Engineer: The target is uL24, a protein of the bacterial large ribosomal subunit, with this sequence: MKMYRIRKDDKVMVIAGKDAGKIGKVLKILRKKDRVLVEKTNMVKRHMRPNPYAQQPGGIVEKEMPIHVSNVMVVCSACGKATRVGYKTIESEGKEKKVRFCKKCNEVME

The starting design is a nanobody: DVQLQASGGGSVQAGGSLRLSCVASQNIRNFLLMGWYRQVPGSQRERVALIVDDRLNYAGSVEGRFTISRDNAKNSIYLQMNNLKPEDSAVYYCRAYNSYDYWGQGTQVTVSS

Predicted structure:
Amino acid sequence: MKMYRIRKDDKVMVIAGKDAGKIGKVLKILRKKDRVLVEKTNMVKRHMRPNPYAQQPGGIVEKEMPIHVSNVMVVCSACGKATRVGYKTIESEGKEKKVRFCKKCNEVME
Amino acid sequence: DVQLQASGGGSVQAGGSLRLSCVASQNIRNFLLMGWYRQVPGSQRERVALIVDDRLNYAGSVEGRFTISRDNAKNSIYLQMNNLKPEDSAVYYCRAYNSYDYWGQGTQVTVSS
Repeated sequence: MKMYRIRKDDKVMVIAGKDAGKIGKVLKILRKKDRVLVEKTNMVKRHMRPNPYAQQPGGIVEKEMPIHVSNVMVVCSACGKATRVGYKTIESEGKEKKVRFCKKCNEVME
Repeated sequence: DVQLQASGGGSVQAGGSLRLSCVASQNIRNFLLMGWYRQVPGSQRERVALIVDDRLNYAGSVEGRFTISRDNAKNSIYLQMNNLKPEDSAVYYCRAYNSYDYWGQGTQVTVSS
């Protein structure tokens, strides 16, 4: 499986579309669609039908909709800046390991 | 620490133009995002125009009428507002982001019909 530049729990900034400028935590990665769910971002309102058997009265709820990965940038945990992610191979515990690094501060990213 | 100073607001009749300026206290090449938001009383701030990683982003309601630009030598961004409408009346705030979120004090734009 290829190294993905975005991981769950990354802090990201939305950089295109209606939610450009918003910052949030990655909740889920949809690898097959190249999309992510970002906390409290790309919200839609849905009408939920009542379900009396589950004691759910229905109404309007908000939920996150997926955002294409090209429309977000990772905020680096080391320097705190939004950045493009690079990749390099390092030796860790006797094995070669491909890791992300911040192109702005050159620190390895988790 | 970063300070943002917004200016250029004022009153104008519909169809008119204004140019907003925002001057930063440090090199604006350090920011991933700079841009403009606006707010009318009782509403949340809304996006107007941003420069994010050198890409321009406009709200649909202003596209074609507003142009955002920057001047790195003056540490400034600008918002050229043409064909102004009464619904463009608001306080306009500049924003900058690198690792922290910075906001200017705002400048009032009033468009009369």

With residues numbered sequentially along each chain, how does it sit?

Analyst: It covers a patch of target strands and loops. In CDR1, L32 rests against target M13 and A82, and L33 against M13 and G21. In CDR2, L50 meets target A20, V52 meets I15, and D53 meets M73. In CDR3, Y97 lies against target M13 and I23, with S99 at G80. The binder's R47, N57 and R95 hydrogen-bond to the target backbone at K18, G17 and G21, respectively. Every structure and binding outcome here comes from computation, not experiment.

Engineer: The first round combines D53G and S99T. What happens?

Analyst: Predicted binding is reduced. Binder D53 touches target M73 and S99 touches G80, but the variant has no reliable placement. Glycine removes a side chain and threonine adds a branch, and either could be responsible. The starting sequence remains the working design.

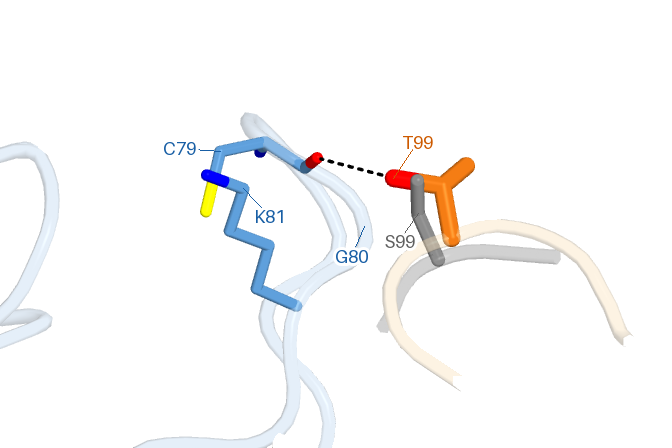
S99T beside target C79, G80 and K81, with the old side chain gray, the new one orange and target residues blue. Throughout, dashed lines are the polar contacts of just the one model drawn; the text goes by what most predictions agree on, which may be fewer bonds.

Engineer: What about Y97F with N98D?

Analyst: Predicted binding is improved, and this becomes the working design. F97 keeps tyrosine's contacts with target M13 and I23, nonpolar partners that suit a plain aromatic ring. N98 only grazes target G80, K81 and A82, whereas the negatively charged D98 forms a salt bridge with K81. That bridge is a plausible source of the gain, though the mutations arrive together.

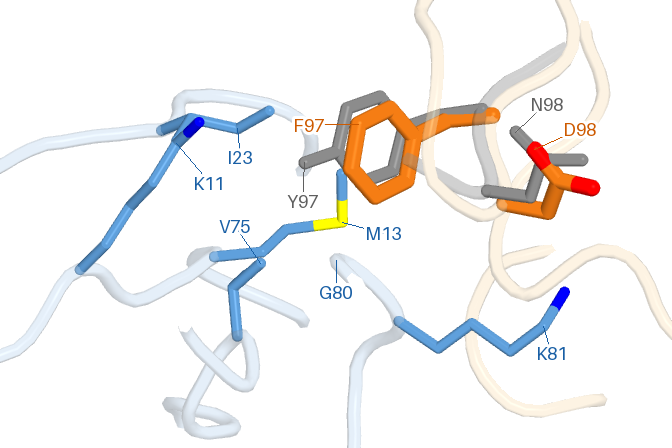
Y97F and N98D with target M13, I23, G80 and K81.

Engineer: How do L32D and R95I fare?

Analyst: They are predicted to be very harmful. In the working design, L32 contacts target M13 and A82, and R95 bonds to the backbone of target G21. The variant cannot be placed with confidence. Aspartate brings charge to a nonpolar patch, and isoleucine's side chain cannot hydrogen-bond, so both are suspects.

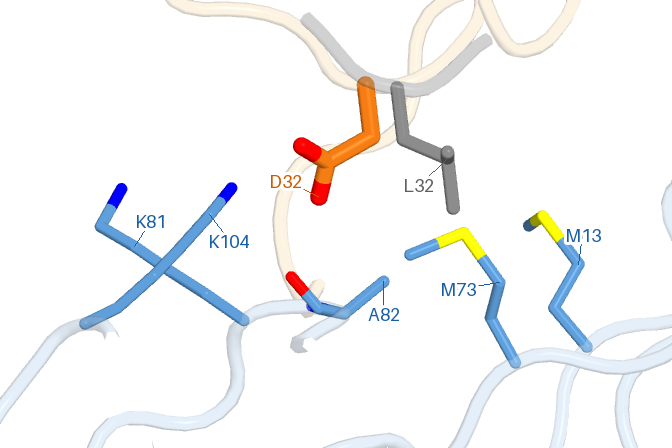
L32D laid onto the earlier pose, near target M13, M73 and A82.

Engineer: And N57T together with D98Y?

Analyst: Predicted binding is sharply reduced, with no dependable pose. Threonine is shorter than N57 and may not reach the backbone of target G17, while tyrosine lacks the charge that D98 offers target K81. The cost of each cannot be separated.

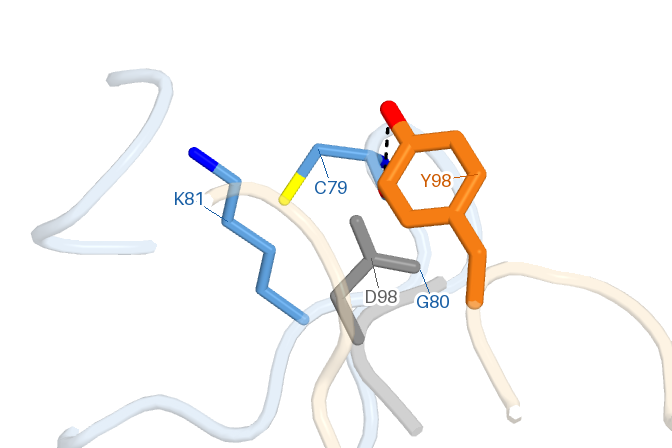
D98Y beside target C79, G80 and K81.

Engineer: Suppose F97L is paired with D98T.

Analyst: That is computed to be strongly unfavorable, and the binder's position is uncertain. The pair removes both the ring lying against target M13 and I23 and the charge facing K81. Leucine is still hydrophobic, but has a smaller, differently shaped surface.

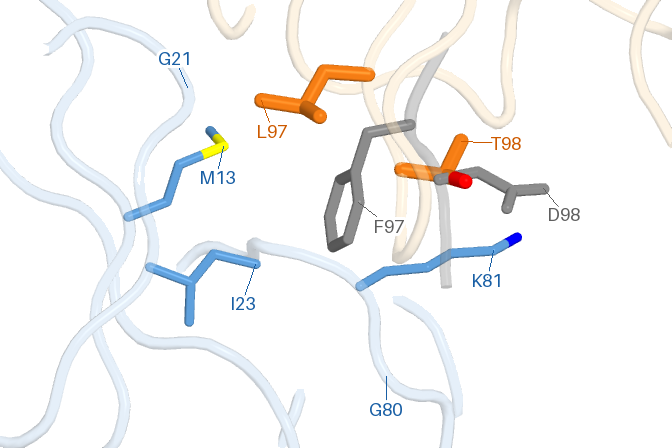
F97L and D98T with target M13, I23 and K81.

Engineer: What does L32Y do alone?

Analyst: It is predicted to be very harmful. Leucine fits against target M13 and A82, while the tyrosine variant finds no convincing arrangement. This single mutation suggests that the spot cannot accommodate a large ring with a polar tip.

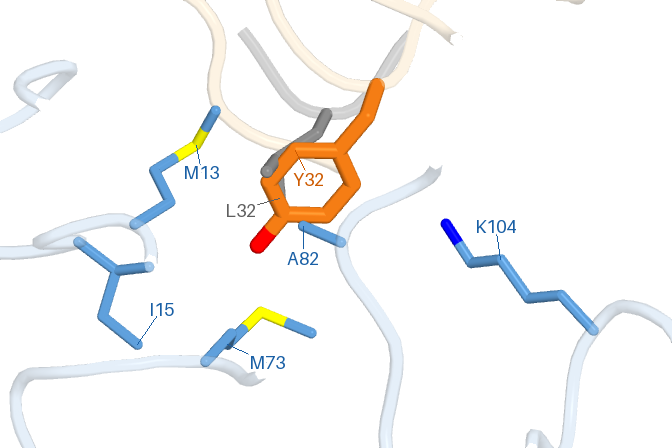
L32Y near target M13, M73 and A82.

Engineer: Next are V52I and D53N, in CDR2.

Analyst: The pair is computed to be favorable, and both join the working design. I52 keeps valine's contact with target I15 and offers an extra carbon. D53, by now only brushing target I15 and M73, gives way to an asparagine that settles against I15. More nonpolar surface and less charge may both suit this hydrophobic patch, but neither mutation is isolated.

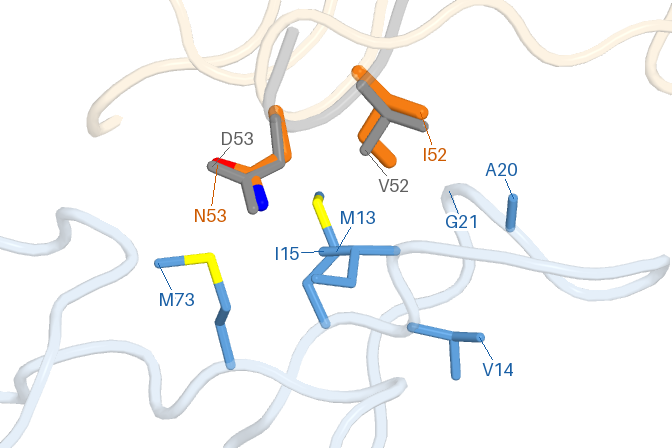
V52I and D53N with target M13, I15, A20 and M73.

Engineer: What if L32Y comes with L33I?

Analyst: Predicted binding is greatly reduced, and the binder adopts a different pose. Position 32 leaves target M13 and A82 for V61 and K63, while position 33 leaves M13 for M48 and Q56. These new contacts reflect a move away from the original site. Since L32Y is damaging alone, little can be concluded about L33I.

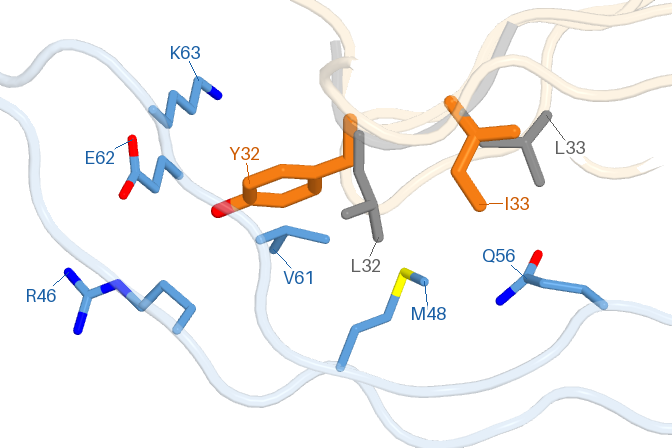
L32Y and L33I near target M48, Q56, V61 and K63, with the old binder laid onto the new pose.

Engineer: How does I52V with N53Y compare?

Analyst: It is computed to be strongly unfavorable. V52 still touches target I15, but position 53 shifts from I15 to M73, and binder N57 gains a contact with target A20. The contacts alone do not explain so large a drop. Valine is present in earlier working designs, which casts some suspicion on the bulky tyrosine.

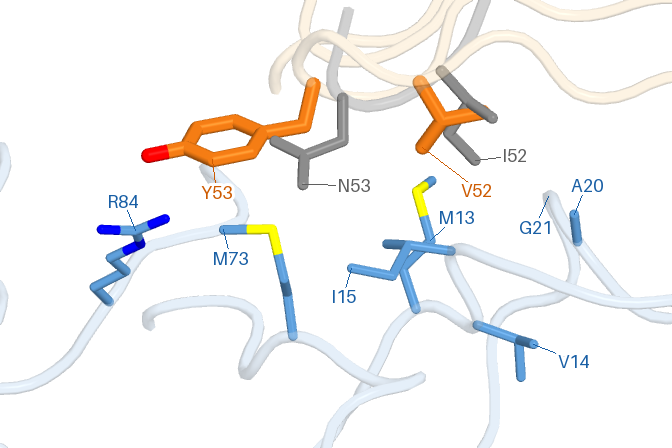
I52V and N53Y with target I15, A20 and M73.

Engineer: And F97L by itself?

Analyst: Predicted binding is sharply reduced. Phenylalanine spans target M13 and I23, whereas leucine reaches only M13. Binder L32 picks up target M73, but L33 loses M13, N53 loses I15, and D98 loses its salt bridge to K81. The ring seems to help seat the whole interface, which hydrophobicity alone does not achieve.

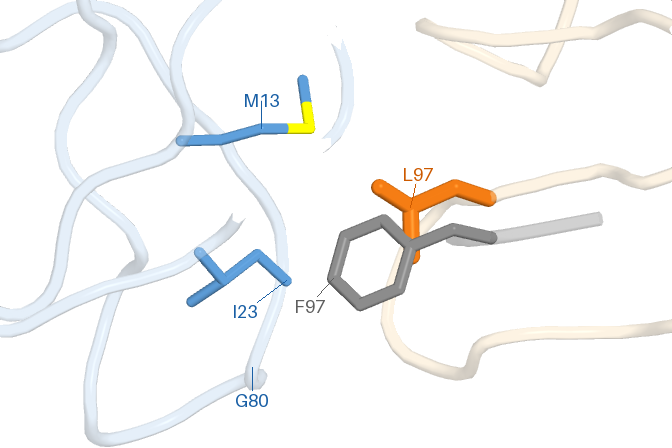
F97L with target M13, I23 and G80.

Engineer: What comes of F97Y and S99D?

Analyst: Together they are predicted to be harmful. Y97 retains target M13 and I23 and adds a hydrogen bond to the backbone of G80. Position 99 moves from target G80 to K81, touching it without a salt bridge. A second acid next to binder D98 may be costly, as may the hydroxyl, but the contacts leave the cause open. An added hydrogen bond does not guarantee a gain.

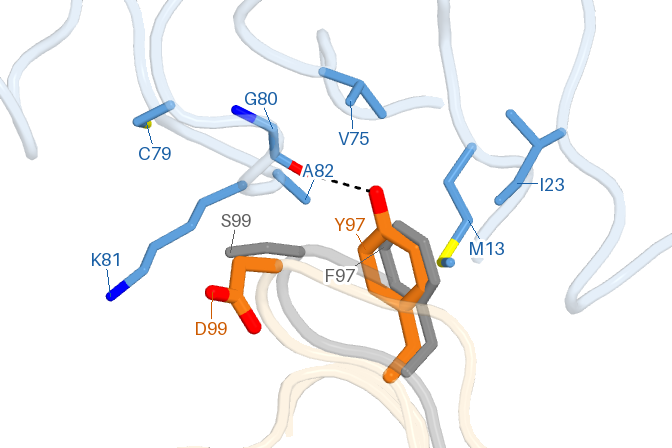
F97Y and S99D with target M13, I23, G80 and K81.

Engineer: How about L32I?

Analyst: It is predicted to be helpful and is carried into the working design. Isoleucine keeps leucine's contacts with target M13 and A82 and also reaches M73. The two side chains have the same size and similar chemistry, so branching closer to the backbone probably gives a better fit between these methionines.

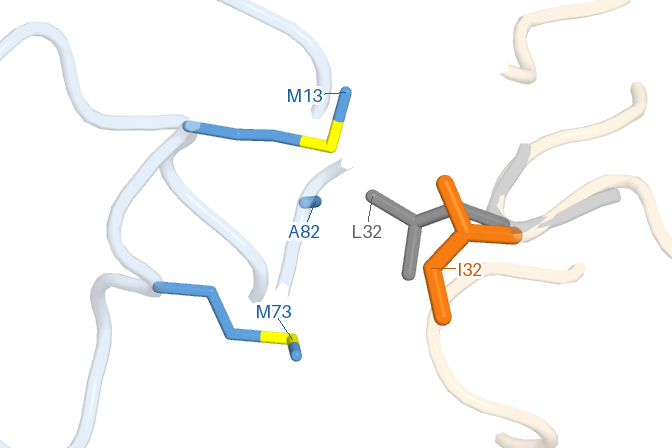
L32I with target M13, M73 and A82.

Engineer: Does R29S, also in CDR1, make a difference?

Analyst: Predicted binding is essentially unchanged. Neither arginine nor serine makes lasting contact with the target, which probably explains why losing the charge matters so little. The working design keeps R29.

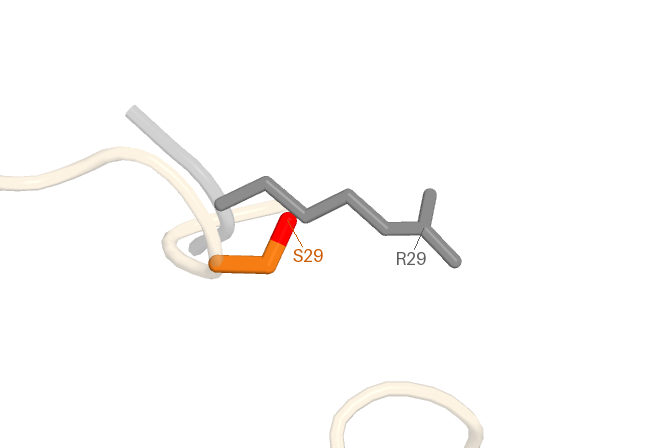
R29S, with no target residue close enough to be drawn.

Engineer: And its neighbor, N30G?

Analyst: That is predicted to be harmless, with no clear benefit, so N30 stays. Both residues lack a consistent target partner, and the loop appears to tolerate glycine's flexibility here.

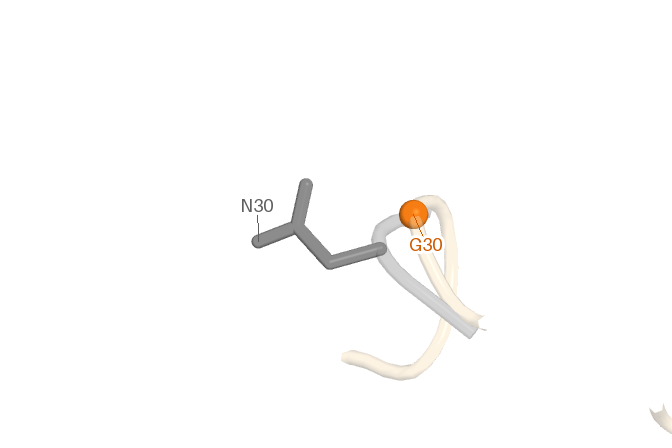
N30G, which has no target residue near enough to show.

Engineer: What happens with I52V and R95T?

Analyst: The combination is computed to be highly unfavorable and yields no trustworthy pose. In the working design, I52 now touches both target M13 and I15, and R95 bonds to the backbone of G21. Valine trims the nonpolar surface, and threonine is probably too short to replace arginine. With valine tolerated earlier, R95T is the likelier cause.

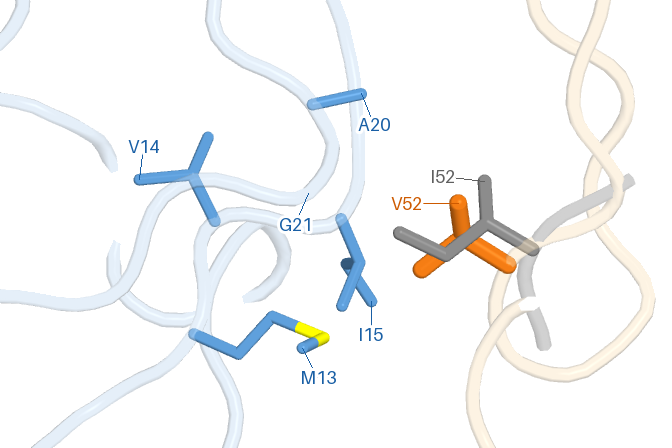
I52V near target M13, I15 and A20.

Engineer: Take R95Y with S99V.

Analyst: Predicted binding is greatly reduced, and the placement is again unresolved. Tyrosine can donate a hydrogen bond, but its rigid ring may not reach target G21 as arginine does. Valine also replaces the small serine beside target G80. Every replacement of R95 accompanies a large drop, though always alongside another mutation.

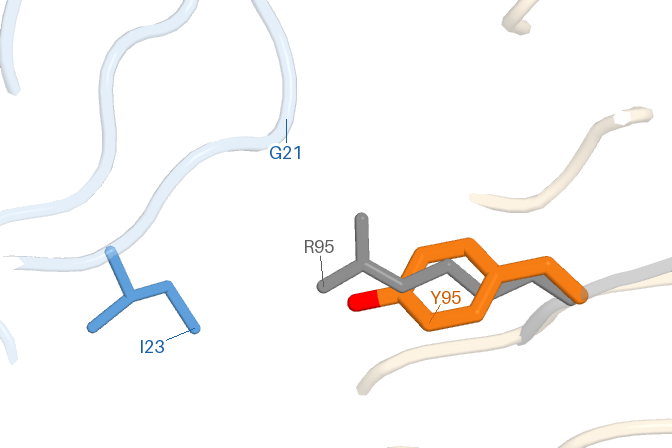
R95Y laid onto the earlier pose, beside target G21 and I23.

Engineer: What about I32E and D98N?

Analyst: They are predicted to be very harmful, leaving no well-defined complex. Glutamate puts a charge where isoleucine meets target M13, M73 and A82, and asparagine gives up the salt bridge to K81. The starting design has a pose with N98, so I32E is the stronger suspect.

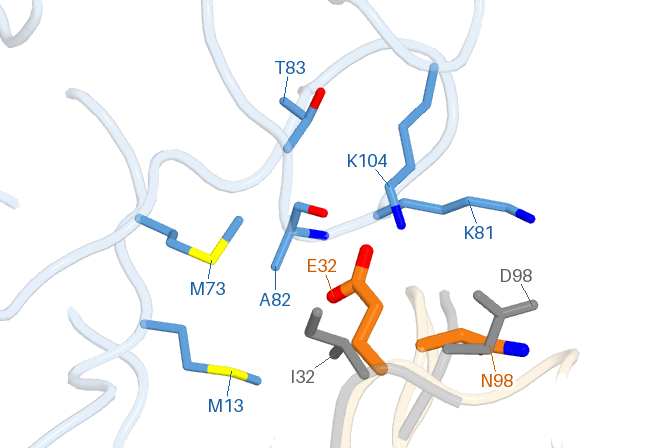
I32E and D98N laid onto the earlier pose, near target M13, M73, K81 and A82.

Engineer: And N53L?

Analyst: Predicted binding is reduced. N53 here contacts target I15 and M73, while leucine keeps only M73. Binder I52 trades target M13 for A20, and the bridge from binder D98 to target K81 disappears. Despite the nonpolar surroundings, leucine seems to nudge the binder out of its fit.

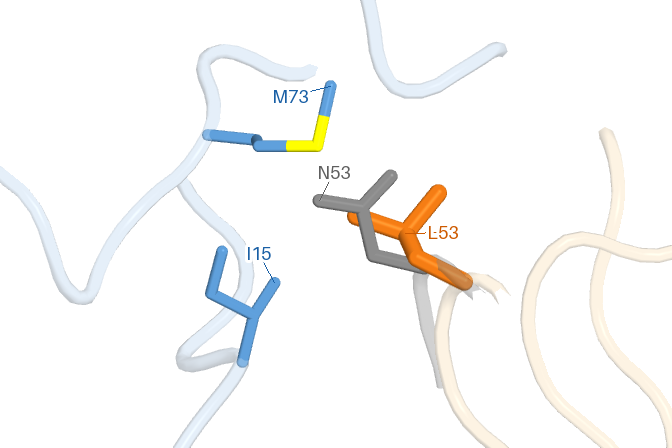
N53L with target I15 and M73.

Engineer: Which design comes out best overall?

Analyst: The one carrying L32I, V52I, D53N, Y97F and N98D: DVQLQASGGGSVQAGGSLRLSCVASQNIRNFILMGWYRQVPGSQRERVALIINDRLNYAGSVEGRFTISRDNAKNSIYLQMNNLKPEDSAVYYCRAFDSYDYWGQGTQVTVSS

Its predicted binding is greatly improved over the start, although the modelled interface is only moderately confident.

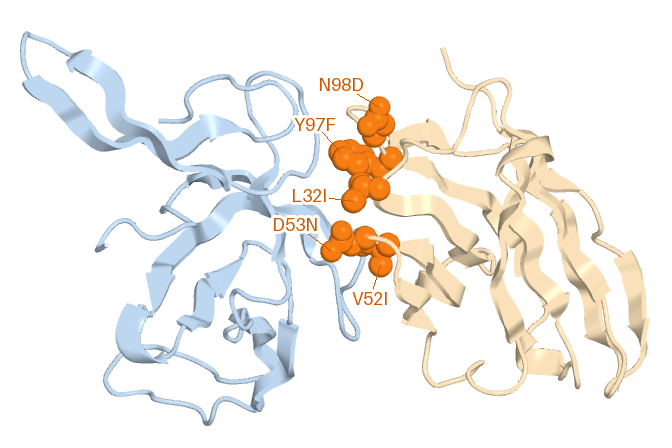
The final complex, with the target pale blue, the binder pale orange and side chains that differ from the start as orange spheres.

Engineer: So what does this target want from a binder?

Analyst: The predictions favor closely fitted nonpolar side chains over target M13, I15, I23 and M73. That means isoleucine at binder position 32 and an aromatic ring at 97, the clearest lessons from single mutations, with L33 and I52 alongside. At 53, neutral asparagine does better than leucine.

Around that core, the favored design has D98 pairing with target K81, a small serine at 99, and R95 and N57 bonding to the target backbone. Evidence for these comes from paired mutations and is less certain. Binder R47 and L50 also make contact but are untested, while positions 29 and 30 appear tolerant.

The predictions argue against tyrosine at 32 and leucine at 53 or 97. More tentatively, they argue against acids at 32, a bulky ring at 53, and giving up R95 or the negative charge at 98.